# Antibody Fv variants against the DisA DAC domain

The target is the DAC domain of the DNA integrity scanning protein DisA from Acetivibrio thermocellus.

Target sequence: DDEIIEVLRMMAPGTSLREGLDNILLARTGALIVIGDSEKVLSLVDGGFYINKDYTPAHIYELAKMDGAIILSKDLKKILYANALLVPDTSIPTAETGTRHKTADRVAKQTGEVVVSISQRRNIITIYMGSRKYILRET

Starting heavy chain (HC) and light chain (LC), each numbered sequentially: VH: QVQLVQSGAEVKKPGASVKVSCKAFGYTSDSDIIHWVRQAPGQGLEWVGWIAPYNGRTRYAQKFQGRVTMTRDTSISTAYMELSRLRSDDTAVYYCARSTKSARFPLDSWGQGTMVTVSS VL: DIQMTQSPSSVSASVGDRVTIACQASQYIFDNFNWYQQRPGKAPQLLIYAIDDLASGVPSRFSGSGSGTDFTLTINSLQPEDFATYYCQQNGNMLYTFGGGTKLEIK

Backbone model:
């Protein structure tokens, strides 16, 4: 699938996005990150701050310390929102057990956007895309 | 592009409730939010809360928690604000206004206002 | 809650003057800051959003500036239709707070 290959390429070791994700992982703060601010994504947002700052690994690291989600532009150049409360349809089935991972799975299924969940305790980066789930390899 | 039209003026006694309507004409989207803002005579603007018509979720200013209820009827593109246990200091013009999350949330369209007078 | 302190409460000015209105937030609100204009007897209208973005149809004599907690509305070369009340407003976390307003009157 060309879409998933492109997504995984954007998160390959050595990329600016992967550096930011790894920093969050090592800091053990956890994160919920949506790539894309489509109307479907924004319809699920019940709060947060509009930020519109350039993406850097340092910026996303600091913003991940806040509760809630971070929403990035699709081209990964901007951090658009932080501290966002995502409220997906709870009737969407999910096999996930943690609240962050349930939300990520439902948002990805509901919107079709790529959602990244970083586990606070398990040191795992999980990517949700539609009904698909990918766990990035440990480093 | 969106036009908001509100119900007419109301006169109420202390202790009563009032329900004001706000009907939207024109383009709507799933990220639209309907807000209520009031303005007492000679005073400034005071945000009351919002409702997301798409899913019925609400948020209220702390001052109004427990006295305000916002609802909607999506079949007629109408949002409602009901304020209970009215007091004389609830006398104000009540505006509805629209924001959309895709336009970074400002109140970009306003209704004409509904005067609510609370007097004995 | 986030409080918005607006100053001055009123300004007297003449057509052609330059006017500056200030607004301060009680905490950092990023770009979640807007200005509204209310002409006498009318509903408010959006003037500026996200600190410095002009709403559709707003003349270029209006400008916004600031960051974080301190914000400014500037009106260059006042026109008769600009005599109105101006409100600042924050919308962080989708909670909305207005400043107390600044009434701009003809000198």
């Amino acid at each position: 699938d060309d879409e998933i290959i492109e997504v995984l390429r954007m998160m390959a070791p050595g990329t600016s996005l992967r550096e930011g994700l790894d920093n969050i992982l090592l800091a053990r703060t956890g994160a919920l990150i949506v790539i894309g601010d489509s109307e479907k994504v924004l319809s699920l947002v019940d709060g947060g701050f509009y930020i519109n700052k350039d993406y850097t690994p340092a910026h996303i690291y600091e913003l991940a310390k806040m509760d809630g989600a971070i929403i990035l532009s699709k081209d990964l150049k901007k951090i658009l929102y932080a501290n966002a409360l995502l409220v997906p349809d709870t009737s969407i089935p999910t096999a996930e057990t943690g609240t962050r991972h349930k939300t990520a799975d439902r948002v990805a299924k509901q919107t079709g956007e790529v959602v990244v969940s970083i586990s606070q305790r398990r040191n795992i980066i999980t990517i949700y895309m539609g009904s698909r789930k990918y766990i990035l390899r440990e480093t | 592009q969106v036009q908001l039209v509100q119900s007419g003026a109301e006169v109420k006694k202390p202790g009563a409730s009032v329900k004001v309507s706000c009907k939207a004409f024109g383009y709507t989207s799933d990220s639209d939010i309907i807000h209520w803002v009031r303005q007492a005579p000679g005073q400034g603007l005071e945000w009351v809360g919002w409702i997301a018509p798409y899913n019925g979720r609400t948020r209220y200013a702390q001052k109004f928690q427990g006295r305000v209820t916002m609802t909607r009827d999506t079949s007629i593109s109408t949002a409602y604000m009901e304020l209970s246990r009215l007091r004389s200091d609830d006398t104000a013009v009540y505006y509805c206004a629209r924001s959309t999350k895709s336009a970074r949330f400002p109140l970009d369209s306003w209704g004409q206002g509904t005067m609510v007078t609370v007097s004995s | 809650d986030i409080q918005m302190t607006q100053s001055p409460s009123s300004v007297s000015a003449s057509v052609g003057d330059r006017v500056t209105i200030a607004c301060q937030a009680s905490q950092y609100i990023f770009d979640n800051f807007n200005w509204y204009q209310q002409r006498p007897g009318k509903a408010p209208q959006l003037l500026i959003y996200a600190i410095d973005d002009l709403a559709s149809g707003v003349p270029s004599r209006f400008s916004g500036s600031g960051s974080g907690t301190d914000f400014t509305l500037t009106i260059n070369s006042l026109q008769p239709e600009d005599f109105a009340t101006y409100y600042c407003q924050q919308n962080g976390n989708m909670l909305y707070t207005f400043g107390g307003g600044t009434k701009l009157e003809i000198k």

All structures and changes in binding are computational predictions, unconfirmed by measurement.

## Step 1: HC D30T, LC D31N and LC N32D

Set against the starting baseline, this triple variant is predicted to be a far weaker binder. Both original aspartates only graze the target, whereas LC N32 lies against target F49 and Y50 and hydrogen-bonds to the latter's backbone. The variant cannot be placed reliably. Replacing that amide with a charge may be responsible, but no mutation is isolated. All three are dropped.

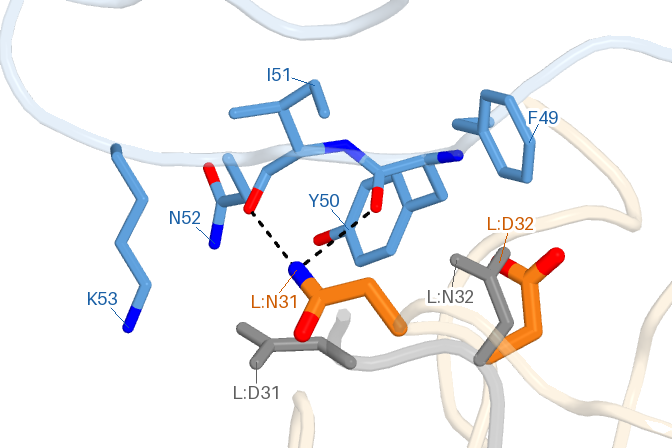
LC D31N and N32D near target F49, Y50 and I51, with old side chains gray, new ones orange and target residues blue. Here and below, any dashes link polar atoms that lie close in one sampled model; the text goes by what most predictions agree on, which may be fewer bonds.

## Step 2: HC A52R

Predicted affinity improves with HC A52R. The alanine in CDR-H2 makes no lasting contact. The arginine hydrogen-bonds to the backbone of target L42, S43 and V45, rests on S43 and forms a salt bridge with target D46. Its long, positive side chain probably suits the carbonyls and acid found where this helix gives way to a loop. HC K101 loses its own bonds to the same stretch of backbone. The variant becomes the baseline.

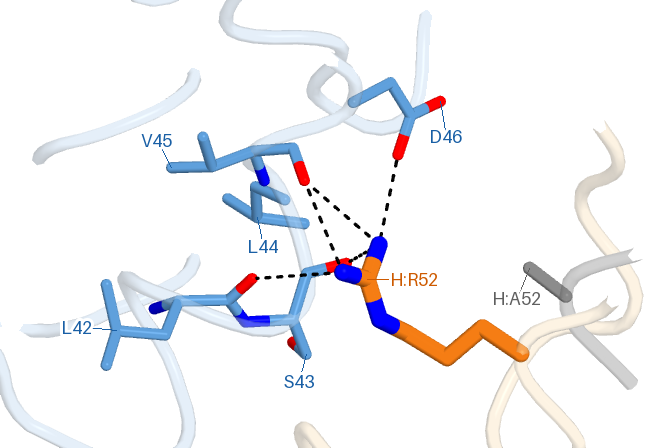
HC A52R beside target L42, S43, V45 and D46.

## Step 3: HC A103L

When HC A103L is modeled, the stability of the complex is essentially unaffected. Neither side chain at this CDR-H3 position touches the target consistently, so the added hydrophobic surface apparently goes unused. The baseline is kept.

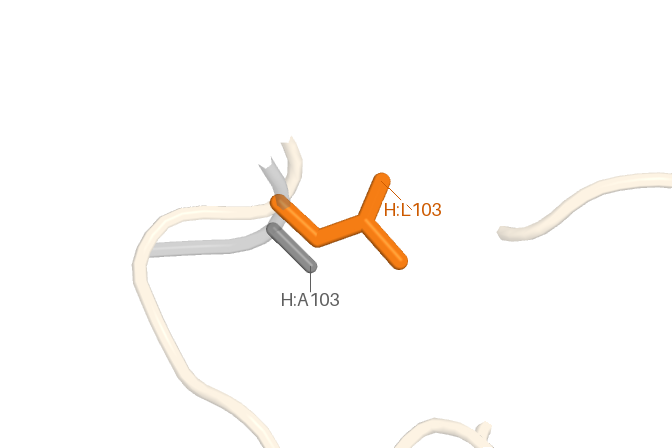
HC A103L, with no target residue close enough to be drawn.

## Step 4: HC W50Y

In the HC W50Y mutant, predicted binding is greatly diminished. The CDR-H2 tryptophan rests against target D46, while the tyrosine hydrogen-bonds to it instead. HC S31 also loses contacts with target E39 and L42. The new bond seems a poor substitute for the broad indole surface, and tryptophan stays.

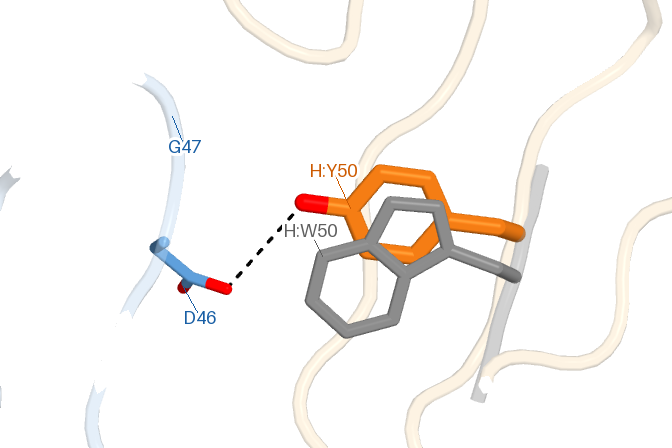
HC W50Y beside target D46 and G47.

## Step 5: HC S31L, HC R52L and HC R104V

Under these three mutations, the interface is expected to become far weaker. The new hydrophobic side chains all touch the target, but polar contacts disappear: HC S31 with target E39, HC R52 with target D46 and the preceding backbone, and HC R104 with target Y50. Packing alone probably cannot replace them, although each mutation's share is unknown. None is retained.

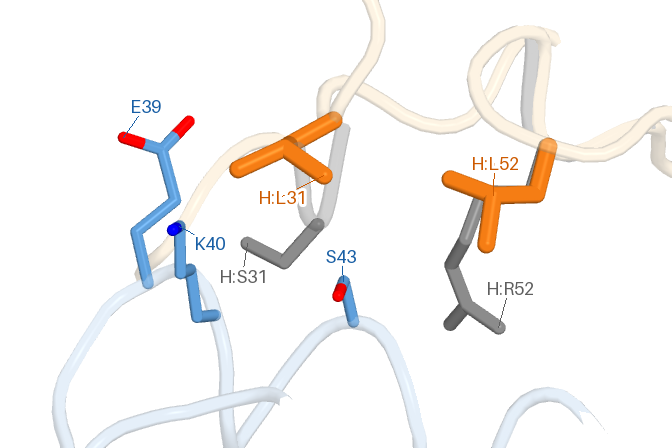
HC S31L and R52L near target E39, K40 and S43, with the old binder superimposed on the new pose.

## Step 6: LC F30Y

The LC F30Y variant is predicted to perform worse than the baseline. In CDR-L1, the phenylalanine covers a hydrophobic patch of target F49, I51, L63 and M66. Tyrosine keeps only F49 and I51, which suggests that its hydroxyl fits poorly on this nonpolar surface. Phenylalanine stays.

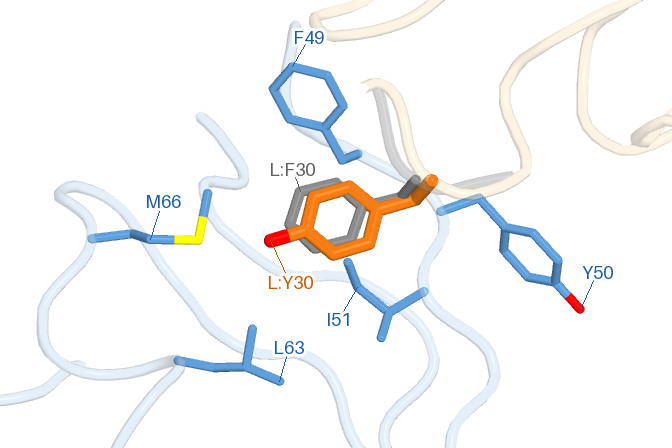
LC F30Y among target F49, I51, L63 and M66.

## Step 7: HC R104P

Set against the baseline, the HC R104P variant is computed to be a roughly equivalent binder. Proline gives up the arginine's hydrogen bond to target Y50 but still lies against that residue, as HC A103 now does too. The bond appears dispensable or compensated. The baseline is unchanged.

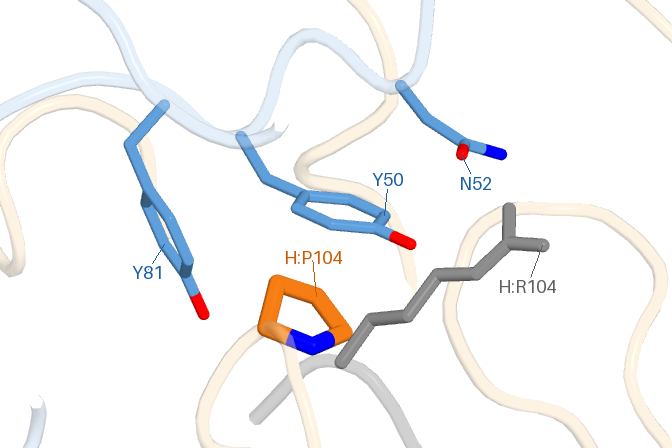
HC R104P near target Y50, N52 and Y81.

## Step 8: LC N32F

Predicted affinity is severely compromised by LC N32F. No reliable bound arrangement emerges, so the new contacts are unknown. A phenyl ring cannot reproduce the asparagine's hydrogen bond to the target Y50 backbone and may be too bulky. Together with step 1, this suggests a preference for a small, neutral amide, which is retained.

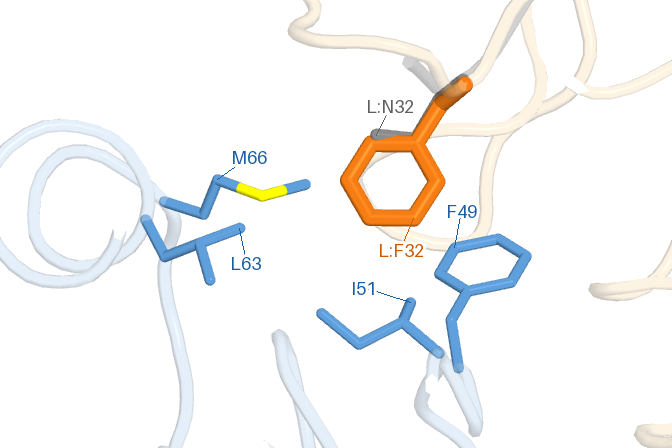
LC N32F near target F49, I51, L63 and M66, with the old binder superimposed on the new pose.

## Step 9: LC M94T

When LC M94T is modeled, the complex is strongly destabilized. The CDR-L3 methionine stretches along target loop residues V45, D46 and G47, while threonine reaches only G47. A short, branched, polar side chain probably leaves too much of the loop uncovered. The mutation is dropped.

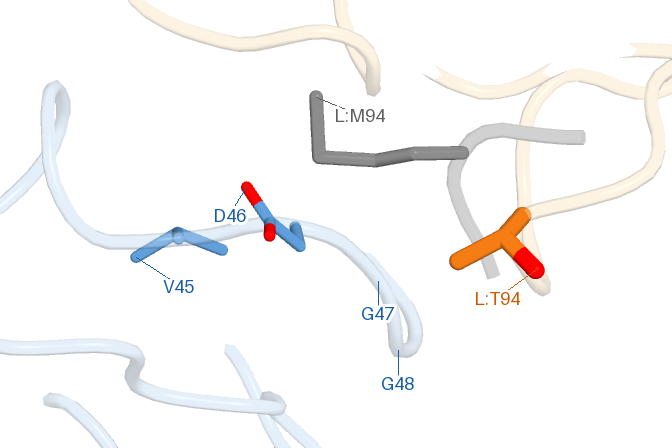
LC M94T along target V45, D46, G47 and G48.

## Step 10: HC S102R

In the HC S102R mutant, predicted binding is enhanced. Neither residue at this CDR-H3 position holds a steady contact with the target. Elsewhere, LC D31 settles against target Y50 and CDR-H1 contacts shift around target E39, but these changes do not clearly explain the gain. The mutation joins HC A52R in the baseline.

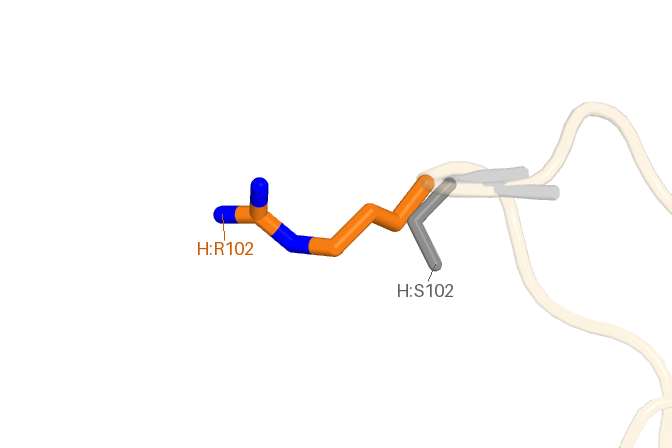
HC S102R, with no target residue close enough to be drawn.

## Step 11: HC A103L, HC R104P and LC D31N

Under this combination, the interface is expected to become slightly stronger. HC L103 now nestles among target L42, Y50 and Y81. HC P104 stays against target Y50 but forfeits the arginine's salt bridge to target D37 and hydrogen bond to Y81. LC N31 keeps the aspartate's contact with target Y50 and adds hydrogen bonds to the backbone of Y50 and I51.

Each HC mutation is neutral alone on the earlier baseline, so the gain could reflect LC D31N, cooperation within CDR-H3, or both. All three enter the baseline.

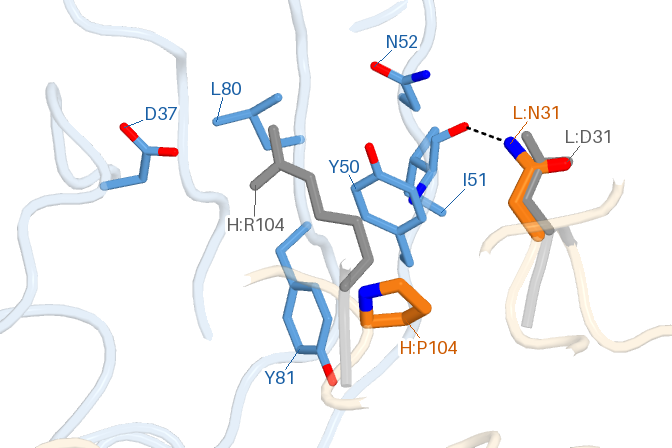
LC D31N and HC R104P near target D37, Y50, I51 and Y81.

## Step 12: HC Y54N, HC K101N and HC P104F

This variant is predicted to perform worse than the baseline. HC N54 lacks the tyrosine's hydrogen bond to target Q110, and HC N101 trades a salt bridge with target E39 for a hydrogen bond. HC F104 covers target Y50 and Y81, while HC L103 loses its hydrophobic contacts, perhaps displaced by the ring. These effects cannot be separated, and the set is dropped.

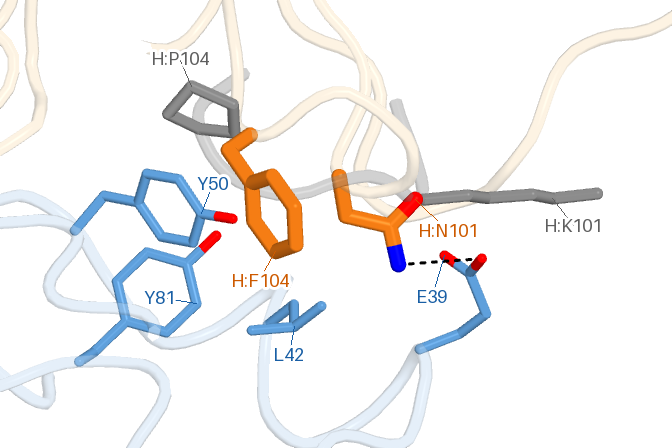
HC K101N and P104F near target E39, L42, Y50 and Y81.

## Step 13: HC R52T, HC R57L and LC I29Y

Set against the baseline, this variant is computed to be a far weaker binder. Both CDR-H2 arginines form salt bridges with target D46, whereas LC I29 only brushes target F49. The variant finds no dependable pose. Losing the positive charges around D46 is a plausible cause, although it is not tested separately. The baseline stands.

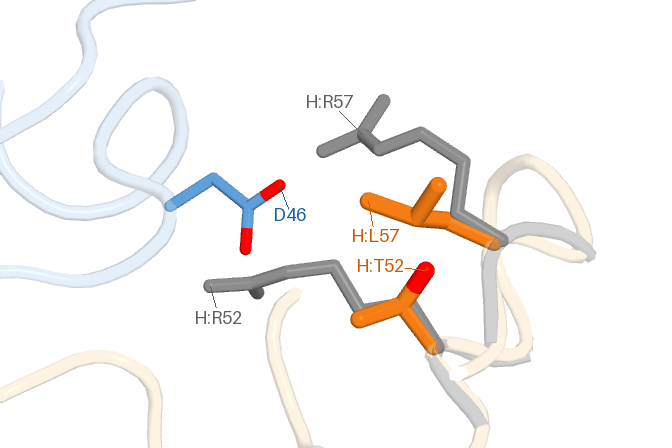
HC R52T and R57L near target D46, with the old binder superimposed on the new pose.

## Step 14: LC I29W

Predicted affinity is essentially unaltered by LC I29W. The tryptophan in CDR-L1 leans on target F49, which the isoleucine scarcely reaches. Other LC residues already cover F49, so further contact may add little. Isoleucine stays.

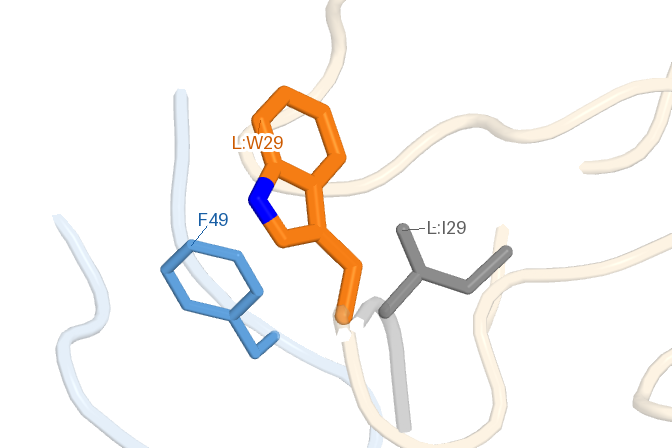
LC I29W beside target F49.

## Step 15: LC M94L

When LC M94L is modeled, the complex is about as stable as before. Leucine loses the methionine's contact with target V45 but keeps D46 and G47. Compared with threonine in step 9, this suggests that a hydrophobic side chain long enough to reach D46 is sufficient. The baseline keeps methionine.

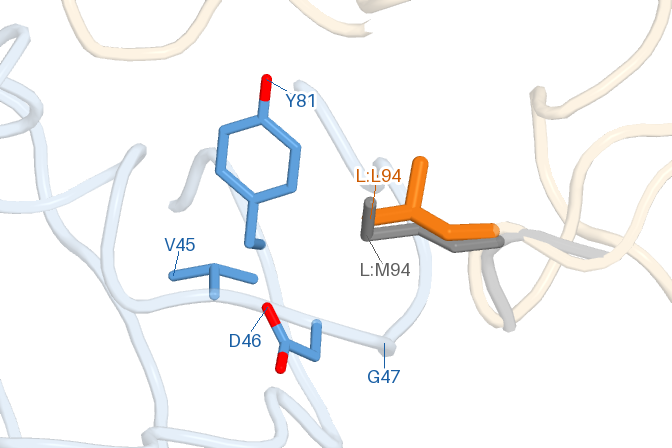
LC M94L near target V45, D46, G47 and Y81.

## The final design and what the target favors

The best design is the step 11 variant, carrying HC A52R, S102R, A103L and R104P together with LC D31N. It is predicted to bind far better than the start, with a confidently modeled interface.

Final sequences: VH: QVQLVQSGAEVKKPGASVKVSCKAFGYTSDSDIIHWVRQAPGQGLEWVGWIRPYNGRTRYAQKFQGRVTMTRDTSISTAYMELSRLRSDDTAVYYCARSTKRLPFPLDSWGQGTMVTVSS VL: DIQMTQSPSSVSASVGDRVTIACQASQYIFNNFNWYQQRPGKAPQLLIYAIDDLASGVPSRFSGSGSGTDFTLTINSLQPEDFATYYCQQNGNMLYTFGGGTKLEIK

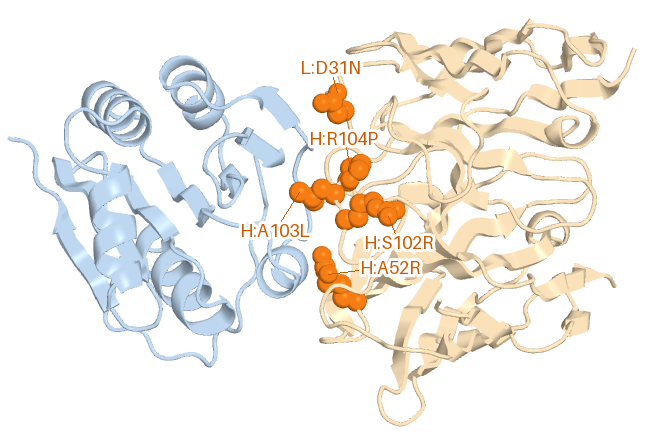
The whole final complex, with the target pale blue, the binder pale orange and side chains that differ from the start as orange spheres.

The predictions favor positive charge and broad packing around target D46. Arginines at HC 52 and 57 pair with the acid, and HC R52 also bonds to the nearby backbone. Tryptophan at HC 50 and methionine or leucine at LC 94 supply the packing.

Along target G48 to I51, the models favor neutral amides that bond to the backbone, at LC 31, 32 and 93, with phenylalanine at LC 30 on the adjoining hydrophobic patch. In CDR-H3, HC K101 pairs with target E39 and HC L103 contacts target L42, Y50 and Y81, though support for both comes only from combined mutations. HC 104 accepts arginine or proline, and arginine is favored at HC 102 without a steady contact.

The predictions argue against tyrosine at HC 50 or LC 30, threonine at LC 94 and phenylalanine at LC 32. Combinations that put an acid at LC 32 or remove the arginine at HC 52 are also strongly disfavored.